# Mutations in an antibody Fv against a DUF2914 domain

The Fv covered a surface of a bacterial DUF2914 domain-containing protein made largely of β-strands, together with neighboring loops and the end of the chain. All structures and binding effects described here were computed, not measured.

Target sequence: MRVEEIGEAVEVIALFHSGRLSPLKFRWRENVYRVMRIQGGWTTDEGLTRYHHFAVVAEGPDVYELSYNERGHDWRIEKVSLVG

Starting Fv: VH: EVQLQQSGPELVQPGASVKISCKTSGYDFGVYFMHWVKQSHGKSLEWIGGINPKRGNTSYKQSFKDKATLTVDKSSSTAYMELNSLTSEDSAVYYCATMPLEYWGQGTLVTVSA VL: DILLTQSPAILSVSPGERVSFSCRASQSVSPFLHWFQQRINGSPRLLIEYFLILQSGIPSRFSGSGSGTDFTLTINSVESEDIADYYCQQGGSKPLTFGSGTKLEIK

In silico complex, binder last:
């Protein structure tokens, strides 16, 4: 397993439902990825800004870390774990 | 426009093998898994497995692990499913689908003669 | 394997009626539950993904709702072109599984 640090903006379709935020699809480098499973979620704080992080799996075994900026309402892809 | 064109119907004897093709166009073949689905007459849809066209790795439903073999030919943007040791229980319509199940082929009828 | 139970097996309604299809999962699959339509002699057609997102080109009379293990597909006013089998499908856990289907008939 190899981790690539990315740090790029992405477009995300997300669901806010029953008090839960779920990323459903994201566009990264011209490809649309449909989330099939959310492996985990956590938060970080930078000053007064909270970020919501999601480890998501699309069709393959690779894991994508997405972050949601609670203040700016923007999304980034932070890491890709290449599981082979 | 995305298209998945499957090979035509097959009439085969018990014990034989069949290889179904799914030729794709209108999208990047290497980006999305190809899935295969079985539909027996009067029964629901059953996922067989999927293949990553770029890497060639496969995932199978356990009941199909010794029945089905999924392959791809990247140069022709075509996915294949081979079914071995056919019995009457394998008679069904077989579909290919992608993205992950947004686009479907027209189906391939496999009939195993009694 | 996640079992998806659809009920009833057959819905028989008059044109213009509101109809609802039930899908119950053996464990939580939210939001990874999807709905398909299959007309006679046709391939499955994706109607709704992630239990509530209507696919492009699908009429607005179709909608989805639910959470956790219980999901509903609704047609607000049934039209003759809606005669088909309807399946739910979960994609959150392998193997991917489908419900047994509900056949929609017009009286």
């Amino acid at each position: 397993m190899r981790v690539e640090e990315i740090g790029e903006a992405v477009e995300v379709i997300a669901l806010f439902h029953s008090g839960r935020l779920s990323p459903l699809k994201f566009r990264w480098r011209e490809n649309v990825y449909r989330v099939m499973r959310i492996q985990g979620g956590w938060t970080t704080d930078e000053g007064l800004t909270r970020y919501h992080h999601f480890a998501v799996v699309a069709e393959g075994p690779d894991v994508y870390e997405l972050s949601y900026n609670e203040r700016g309402h923007d999304w980034r892809i932070e890491k890709v774990s290449l599981v082979g | 426009e995305v298209q998945l064109q499957q090979s035509g119907p097959e009439l085969v004897q018990p014990g034989a093998s069949v290889k179904i093709s799914c030729k794709t166009s209108g999208y990047d073949f290497g980006v999305y898994f190809m899935h295969w689905v079985k539909q027996s007459h009067g029964k629901s849809l059953e996922w067989i497995g999927g293949i990553n066209p770029k890497r060639g790795n496969t995932s199978y439903k356990q009941s199909f692990k010794d029945k089905a073999t999924l392959t791809v030919d990247k140069s022709s943007s075509t996915a294949y499913m081979e079914l071995n040791s056919l019995t009457s229980e394998d008679s069904a319509v077989y579909y290919c689908a992608t993205m992950p199940l947004e686009y479907w082929g027209q189906g391939t009828l496999v009939t195993v003669s009694a | 394997d996640i079992l998806l139970t659809q009920s009833p097996a057959i819905l028989s309604v008059s044109p213009g009626e509101r109809v609802s299809f039930s899908c119950r999962a053996s464990q939580s699959v939210s939001p990874f539950l999807h709905w398909f339509q299959q007309r006679i002699n046709g391939s499955p057609r994706l109607l709704i993904e992630y239990f509530l997102i209507l696919q492009s080109g699908i009429p607005s009379r179709f909608s989805g709702s639910g959470s956790g293990t219980d999901f509903t597909l609704t047609i607000n006013s049934v039209e003759s072109e809606d005669i088909a089998d309807y399946y739910c499908q979960q994609g959150g856990s392998k193997p991917l599984t489908f419900g047994s289907g509900t056949k929609l008939e017009i009286k």

Numbering is sequential along each chain. Binder residues are marked HC (heavy chain) or LC (light chain), and unmarked residues belong to the target. Each mutant was built on and compared with the baseline, the best design up to that point.

## HC P100K and LC F51H

HC P100, in CDR-H3, lay against R34 and E59, and LC F51, in CDR-L2, against L15 and H17. The variant's predicted binding fell far short of the starting design's. No reliable bound arrangement emerged, so contacts could not explain the loss.

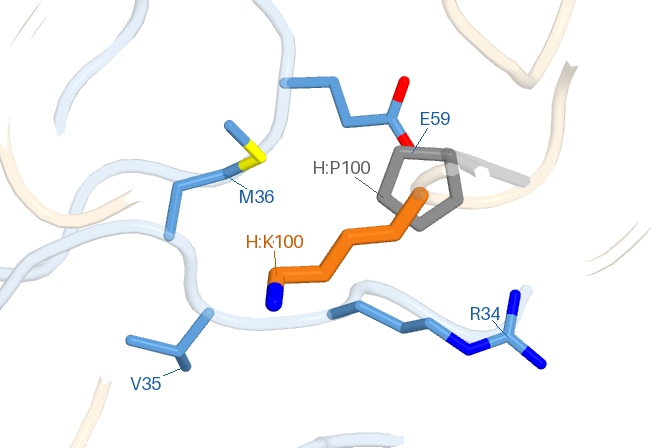
HC P100K near R34, M36 and E59, with the old side chain gray, the new one orange and target residues blue. Throughout, dashed lines are the polar contacts of just the one model drawn; the text counts only contacts that most of the models share.

## HC F33A and HC E102L

HC F33, in CDR-H1, rested on E59 and G60, while HC E102, in CDR-H3, formed a salt bridge with R34. Predicted binding after these mutations was better, and the mutant became the baseline.

HC A33 made a backbone-to-backbone hydrogen bond with E59, whereas HC L102 only grazed R34. HC H35 lost its hydrogen bond to E59 but reached M36. Removing the ring may have let the target loop settle closer, although neither mutation was tested alone.

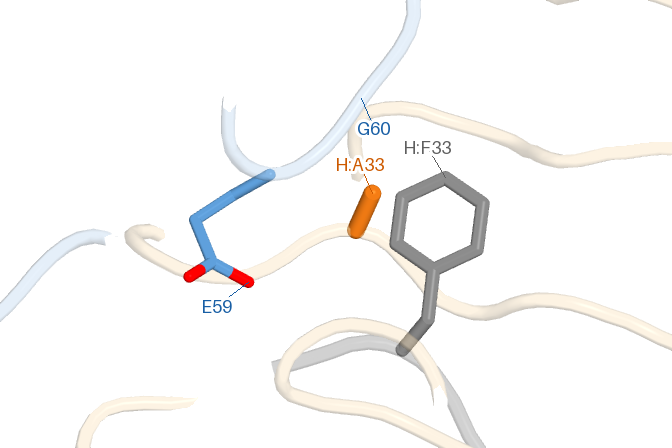
HC F33A beside E59 and G60.

## LC Y50N and LC I53V

In CDR-L2, LC Y50 lay against L24 and hydrogen-bonded to the backbone of L24 and V35, while LC I53 brushed L24. With both mutations present, the modelled hold loosened greatly.

LC N50 still touched L24 but made neither backbone bond, probably because asparagine is too short. LC V53 remained peripheral.

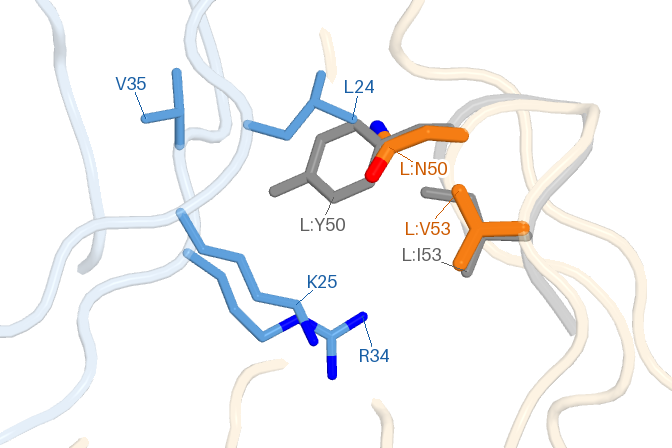
LC Y50N and LC I53V near L24, K25 and V35.

## HC M99G and LC L52I

The backbone of HC M99, in CDR-H3, hydrogen-bonded to R34, and LC L52 skimmed L15. The pair sharply weakened predicted binding.

HC G99 lost that bond, while LC I52 stayed at the margin. Glycine may have left CDR-H3 too flexible, though its effect was not isolated.

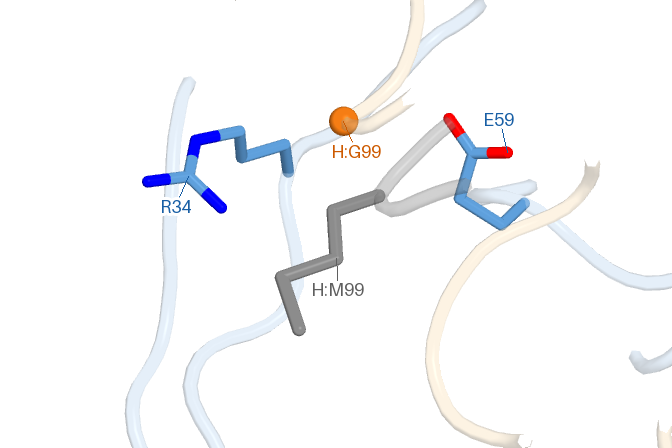
HC M99G near R34 and E59.

## LC F51K

The ring of LC F51 covered L15 and H17. The lysine variant was predicted to underperform the baseline by a wide margin.

LC K51 hydrogen-bonded to H17 but gave up the nonpolar contacts. A polar bond was apparently poor compensation, and nearby target residues such as K25 may have disfavored another positive charge.

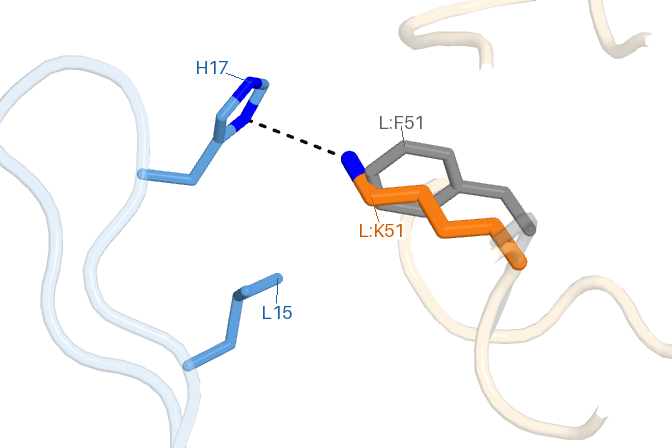
LC F51K beside L15 and H17.

## HC P100Y

In this baseline, HC P100 sat against R34 and M36. Computed binding after the mutation was much worse.

HC Y100 touched R34, M36 and E59 and hydrogen-bonded to the R34 backbone. However, HC V31 lost Y33, and HC Y32 lost its contacts with V32 and E59. The large ring probably displaced CDR-H1.

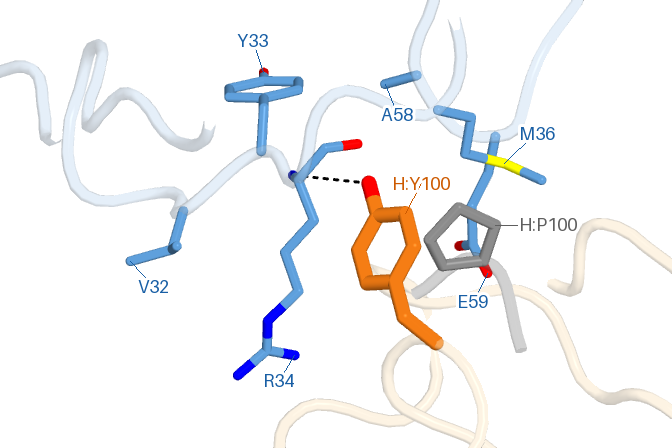
HC P100Y among Y33, R34, M36 and E59.

## HC M99V

HC M99 engaged R34 through its own backbone. With valine there, the predicted hold loosened.

The bond survived, so local contacts did not explain the decline. A β-branched residue may have suited the loop less well, and LC K94 also came near the like-charged R37.

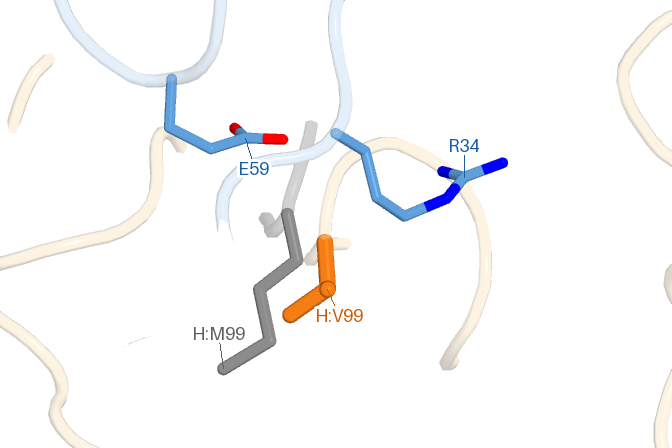
HC M99V near R34 and E59.

## HC P100K

Lysine alone replaced the proline that met R34 and M36. This greatly weakened predicted binding.

The model gave no dependable placement for the Fv. A long, positive side chain plausibly both crowded the site and repelled R34, which could also account for the earlier result with LC F51H.

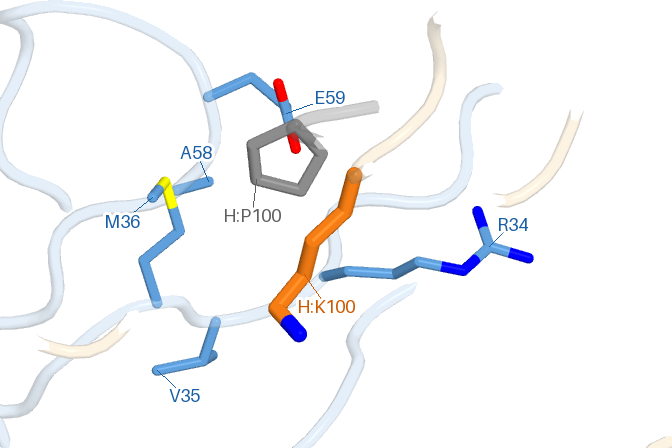
HC P100K near R34, M36 and E59.

## HC S59L and LC F51Y

HC S59, in CDR-H2, grazed P61, and LC F51 contacted L15 and H17. The variant's predicted binding fell below the baseline's.

HC L59 made no lasting contact, and LC Y51 kept L15 but lost H17. The hydroxyl may have been unwelcome on this patch, but either mutation could have been responsible.

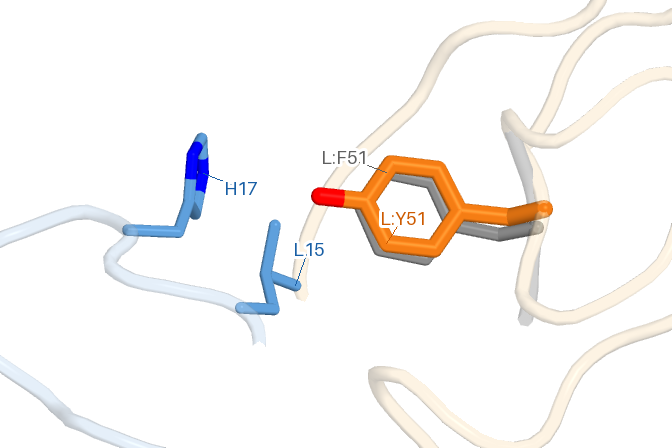
LC F51Y beside L15 and H17.

## LC S30D

LC S30, in CDR-L1, had no consistent target partner. Predicted binding with aspartate was better, and this mutant became the baseline.

LC D30 hydrogen-bonded to H17 and formed a salt bridge with R20. The carboxylate seemingly complemented a basic edge of the site without disturbing other contacts.

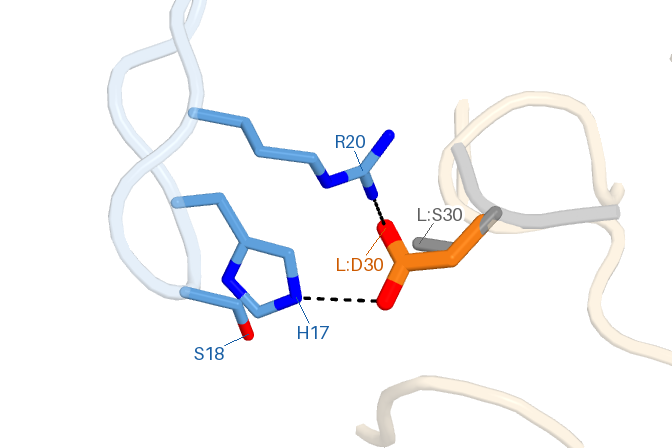
LC S30D near H17, S18 and R20.

## HC V31A, LC Y50W and LC F51N

HC V31 touched N31 and Y33, LC Y50 bonded to the L24 and V35 backbone, and LC F51 covered L15 and H17. With these mutations, the computed hold loosened drastically.

HC A31 and LC N51 disengaged, while LC W50 lay against L24 and K25 without the backbone bonds. Any of these losses could have contributed.

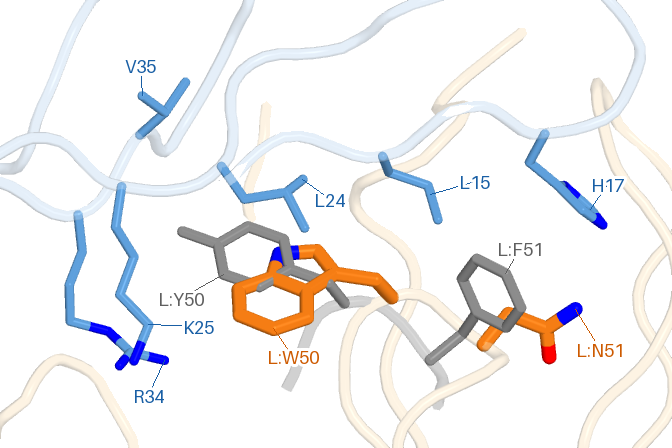
LC Y50W and LC F51N near L15, H17, L24 and V35.

## HC R55Y and HC M99I

HC R55, in CDR-H2, leaned on L82 and hydrogen-bonded to the V83 backbone, while the HC M99 backbone bonded to R34. The pair weakened predicted binding.

HC Y55 retained L82 but lost the V83 bond. HC I99 kept its bond, as valine had, so β-branching may again have been costly.

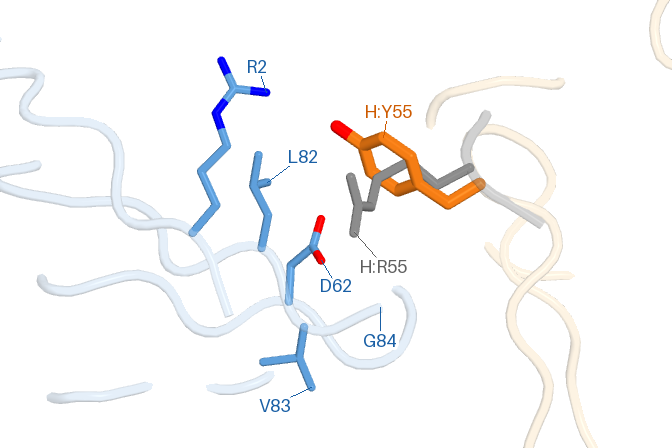
HC R55Y near D62, L82 and V83.

## HC P100G, LC D30W and LC S93G

HC P100 contacted R34 and M36, LC D30 paired with H17 and R20, and LC S93, in CDR-L3, skimmed R37. The variant was predicted to underperform the baseline.

HC G100 exchanged its contacts for a backbone hydrogen bond to E59, and LC G93 lost touch. LC W30 spread over L15, H17 and R20. The lost charge pairing or added glycine flexibility may have outweighed that coverage.

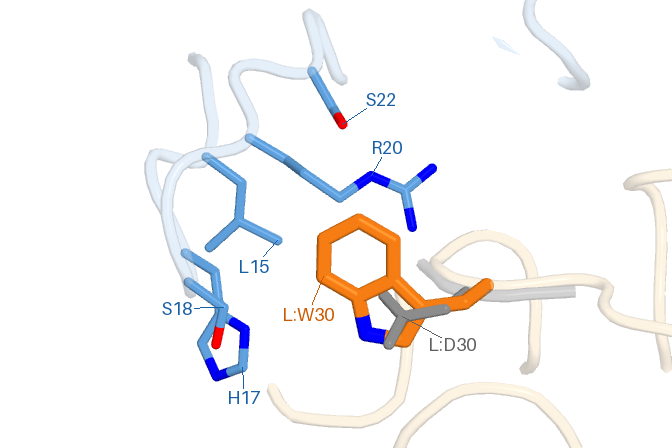
LC D30W near L15, H17 and R20.

## HC Y32H, HC R55Y and LC G91T

HC Y32, in CDR-H1, touched E59 and bonded to the V32 backbone, HC R55 engaged L82 and V83, and LC G91, in CDR-L3, grazed M36 and R37. Modelled binding after these mutations was better, and the mutant became the baseline.

HC H32 hydrogen-bonded to E59, and HC Y55 to E4 while retaining L82. LC T91 nestled against M36, bonded to its backbone, and reached R37 through a main-chain hydrogen bond. The added polar anchoring probably helped, but no single mutation could be credited, and HC R55Y had also appeared in a poorer mutant.

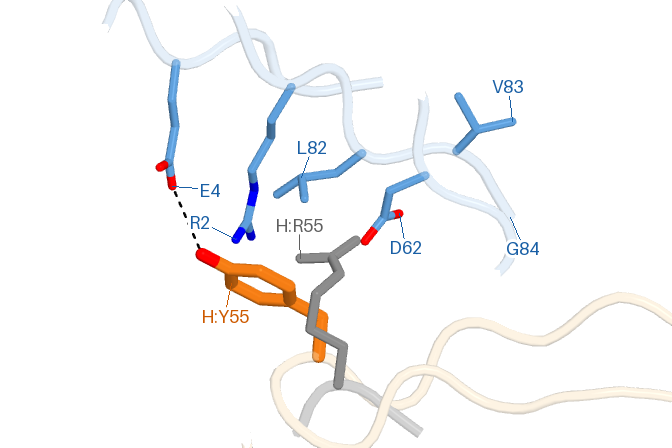
HC R55Y near E4, D62 and L82.

## HC P100A, LC F51I and LC G92N

HC P100 met R34 and M36, LC F51 now touched only H17, and LC G92 brushed M36 and R37. With all three replaced, the predicted hold stayed about the same, and the baseline was kept.

HC A100 preserved the proline's contacts and added a backbone bond to E59. LC I51 still met H17, and LC N92 remained peripheral. Keeping HC 100 small and LC 51 nonpolar apparently sufficed, though opposing effects could have cancelled.

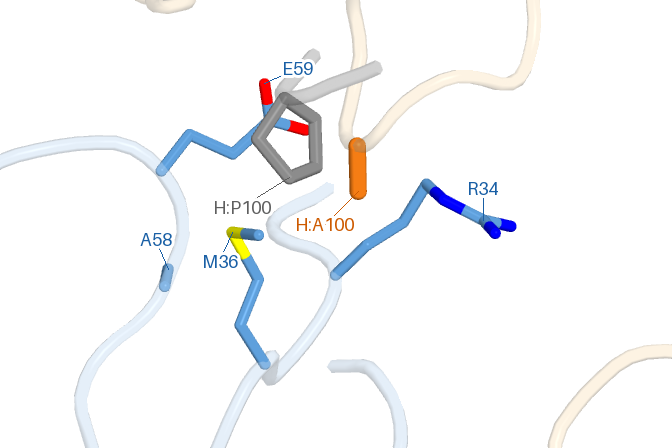
HC P100A near R34, M36 and E59.

## HC M99I, LC I53V and LC Q55E

All three original residues made only glancing contact: HC M99 with R34 and E59, LC I53 with L24, and LC Q55 with R34. Together the mutations severely weakened predicted binding.

LC E55 gained a salt bridge with R34, and HC I99 remained marginal, while LC V53 disengaged and LC L96 lost M36. These changes did not readily explain so large a drop, although every replacement of HC M99 had accompanied a decline.

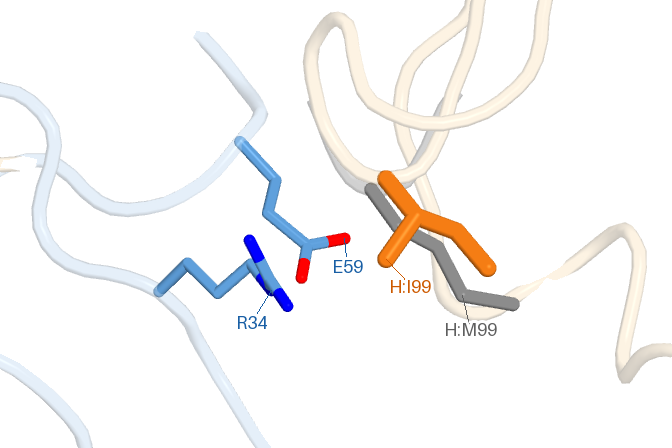
HC M99I near R34 and E59.

## HC N57P, LC F32L and LC Y50E

HC N57, in CDR-H2, hydrogen-bonded to D62 and the V83 backbone. LC F32, in CDR-L1, spanned V35 through I38, and LC Y50 engaged L24, K25 and V35. The variant's predicted binding fell far below the baseline's.

No trustworthy complex was obtained. Altering several well-connected residues at once probably removed too much of the interface.

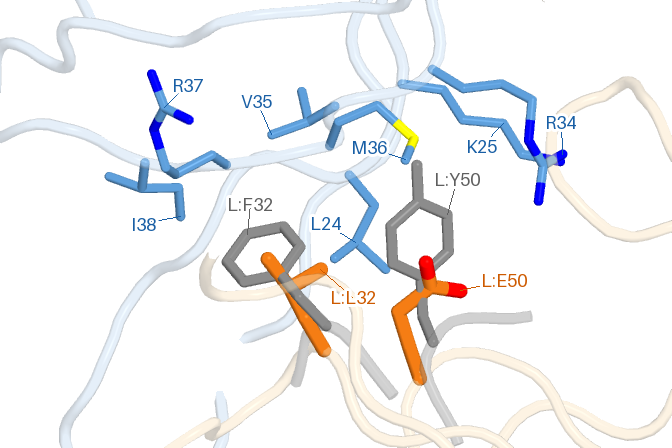
LC F32L and LC Y50E near L24, K25 and V35 through I38.

## HC Y55G and LC Y50F

HC Y55 engaged E4 and L82, and LC Y50 bonded to the L24 and V35 backbone. Computed binding after these mutations was worse than the baseline's.

HC G55 lost contact. LC F50 stayed against L24 and K25 but, lacking a hydroxyl, made neither bond. This suggested that the hydroxyl mattered, though LC 50 was never changed alone.

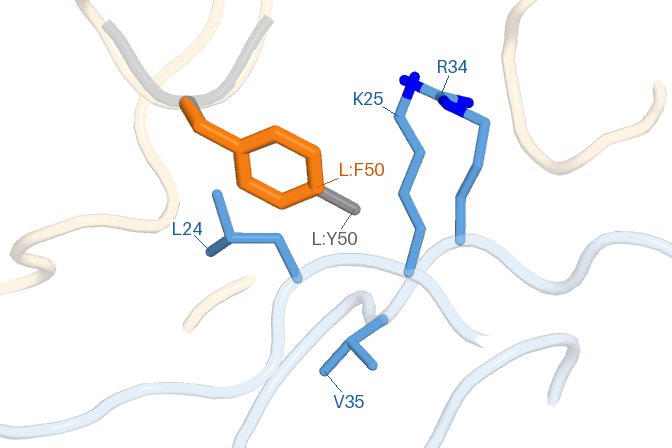
LC Y50F near L24, K25 and V35.

## The final design

The best design combined HC Y32H, F33A, R55Y and E102L with LC S30D and G91T. It was predicted to bind far better than the starting Fv, with a confidently modelled interface.

Final Fv: VH: EVQLQQSGPELVQPGASVKISCKTSGYDFGVHAMHWVKQSHGKSLEWIGGINPKYGNTSYKQSFKDKATLTVDKSSSTAYMELNSLTSEDSAVYYCATMPLLYWGQGTLVTVSA VL: DILLTQSPAILSVSPGERVSFSCRASQSVDPFLHWFQQRINGSPRLLIEYFLILQSGIPSRFSGSGSGTDFTLTINSVESEDIADYYCQQTGSKPLTFGSGTKLEIK

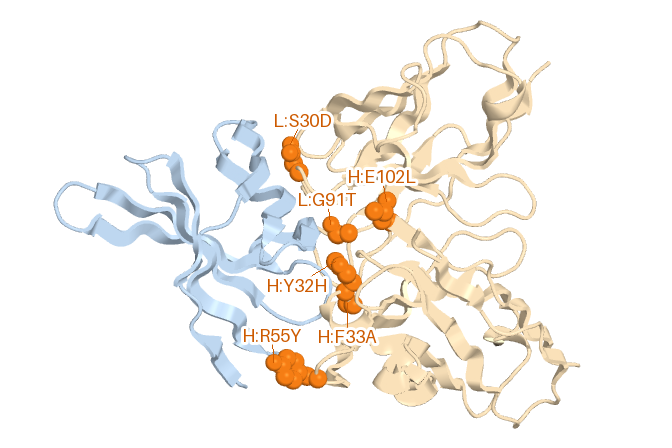
The final complex, with the target pale blue, the binder pale orange and side chains differing from the start as orange spheres.

## What the predictions favored

The strand from R34 to I38 carried the center of the interface. Here the predictions favored proline or alanine at HC 100 and tyrosine at LC 50, whose ring and hydroxyl engaged L24 and V35. The best design also placed aromatic LC F32 and nonpolar LC L96 against this strand, bonded LC T91 to its backbone, and paired acidic LC E49 with K25 and R34.

Toward L15, H17 and R20, the predictions favored aspartate at LC 30 and a nonpolar residue at LC 51. Around E59, they favored a combination including small HC A33 and hydrogen-bonding HC H32 and HC H35. Polar HC N52 and HC N57 held D62, while HC Y55 bridged E4 and L82.

The predictions argued against lysine or a large ring at HC 100, polar or positive residues at LC 51, and replacing HC M99 or LC Y50. An added hydrogen bond or salt bridge did not by itself ensure better predicted binding.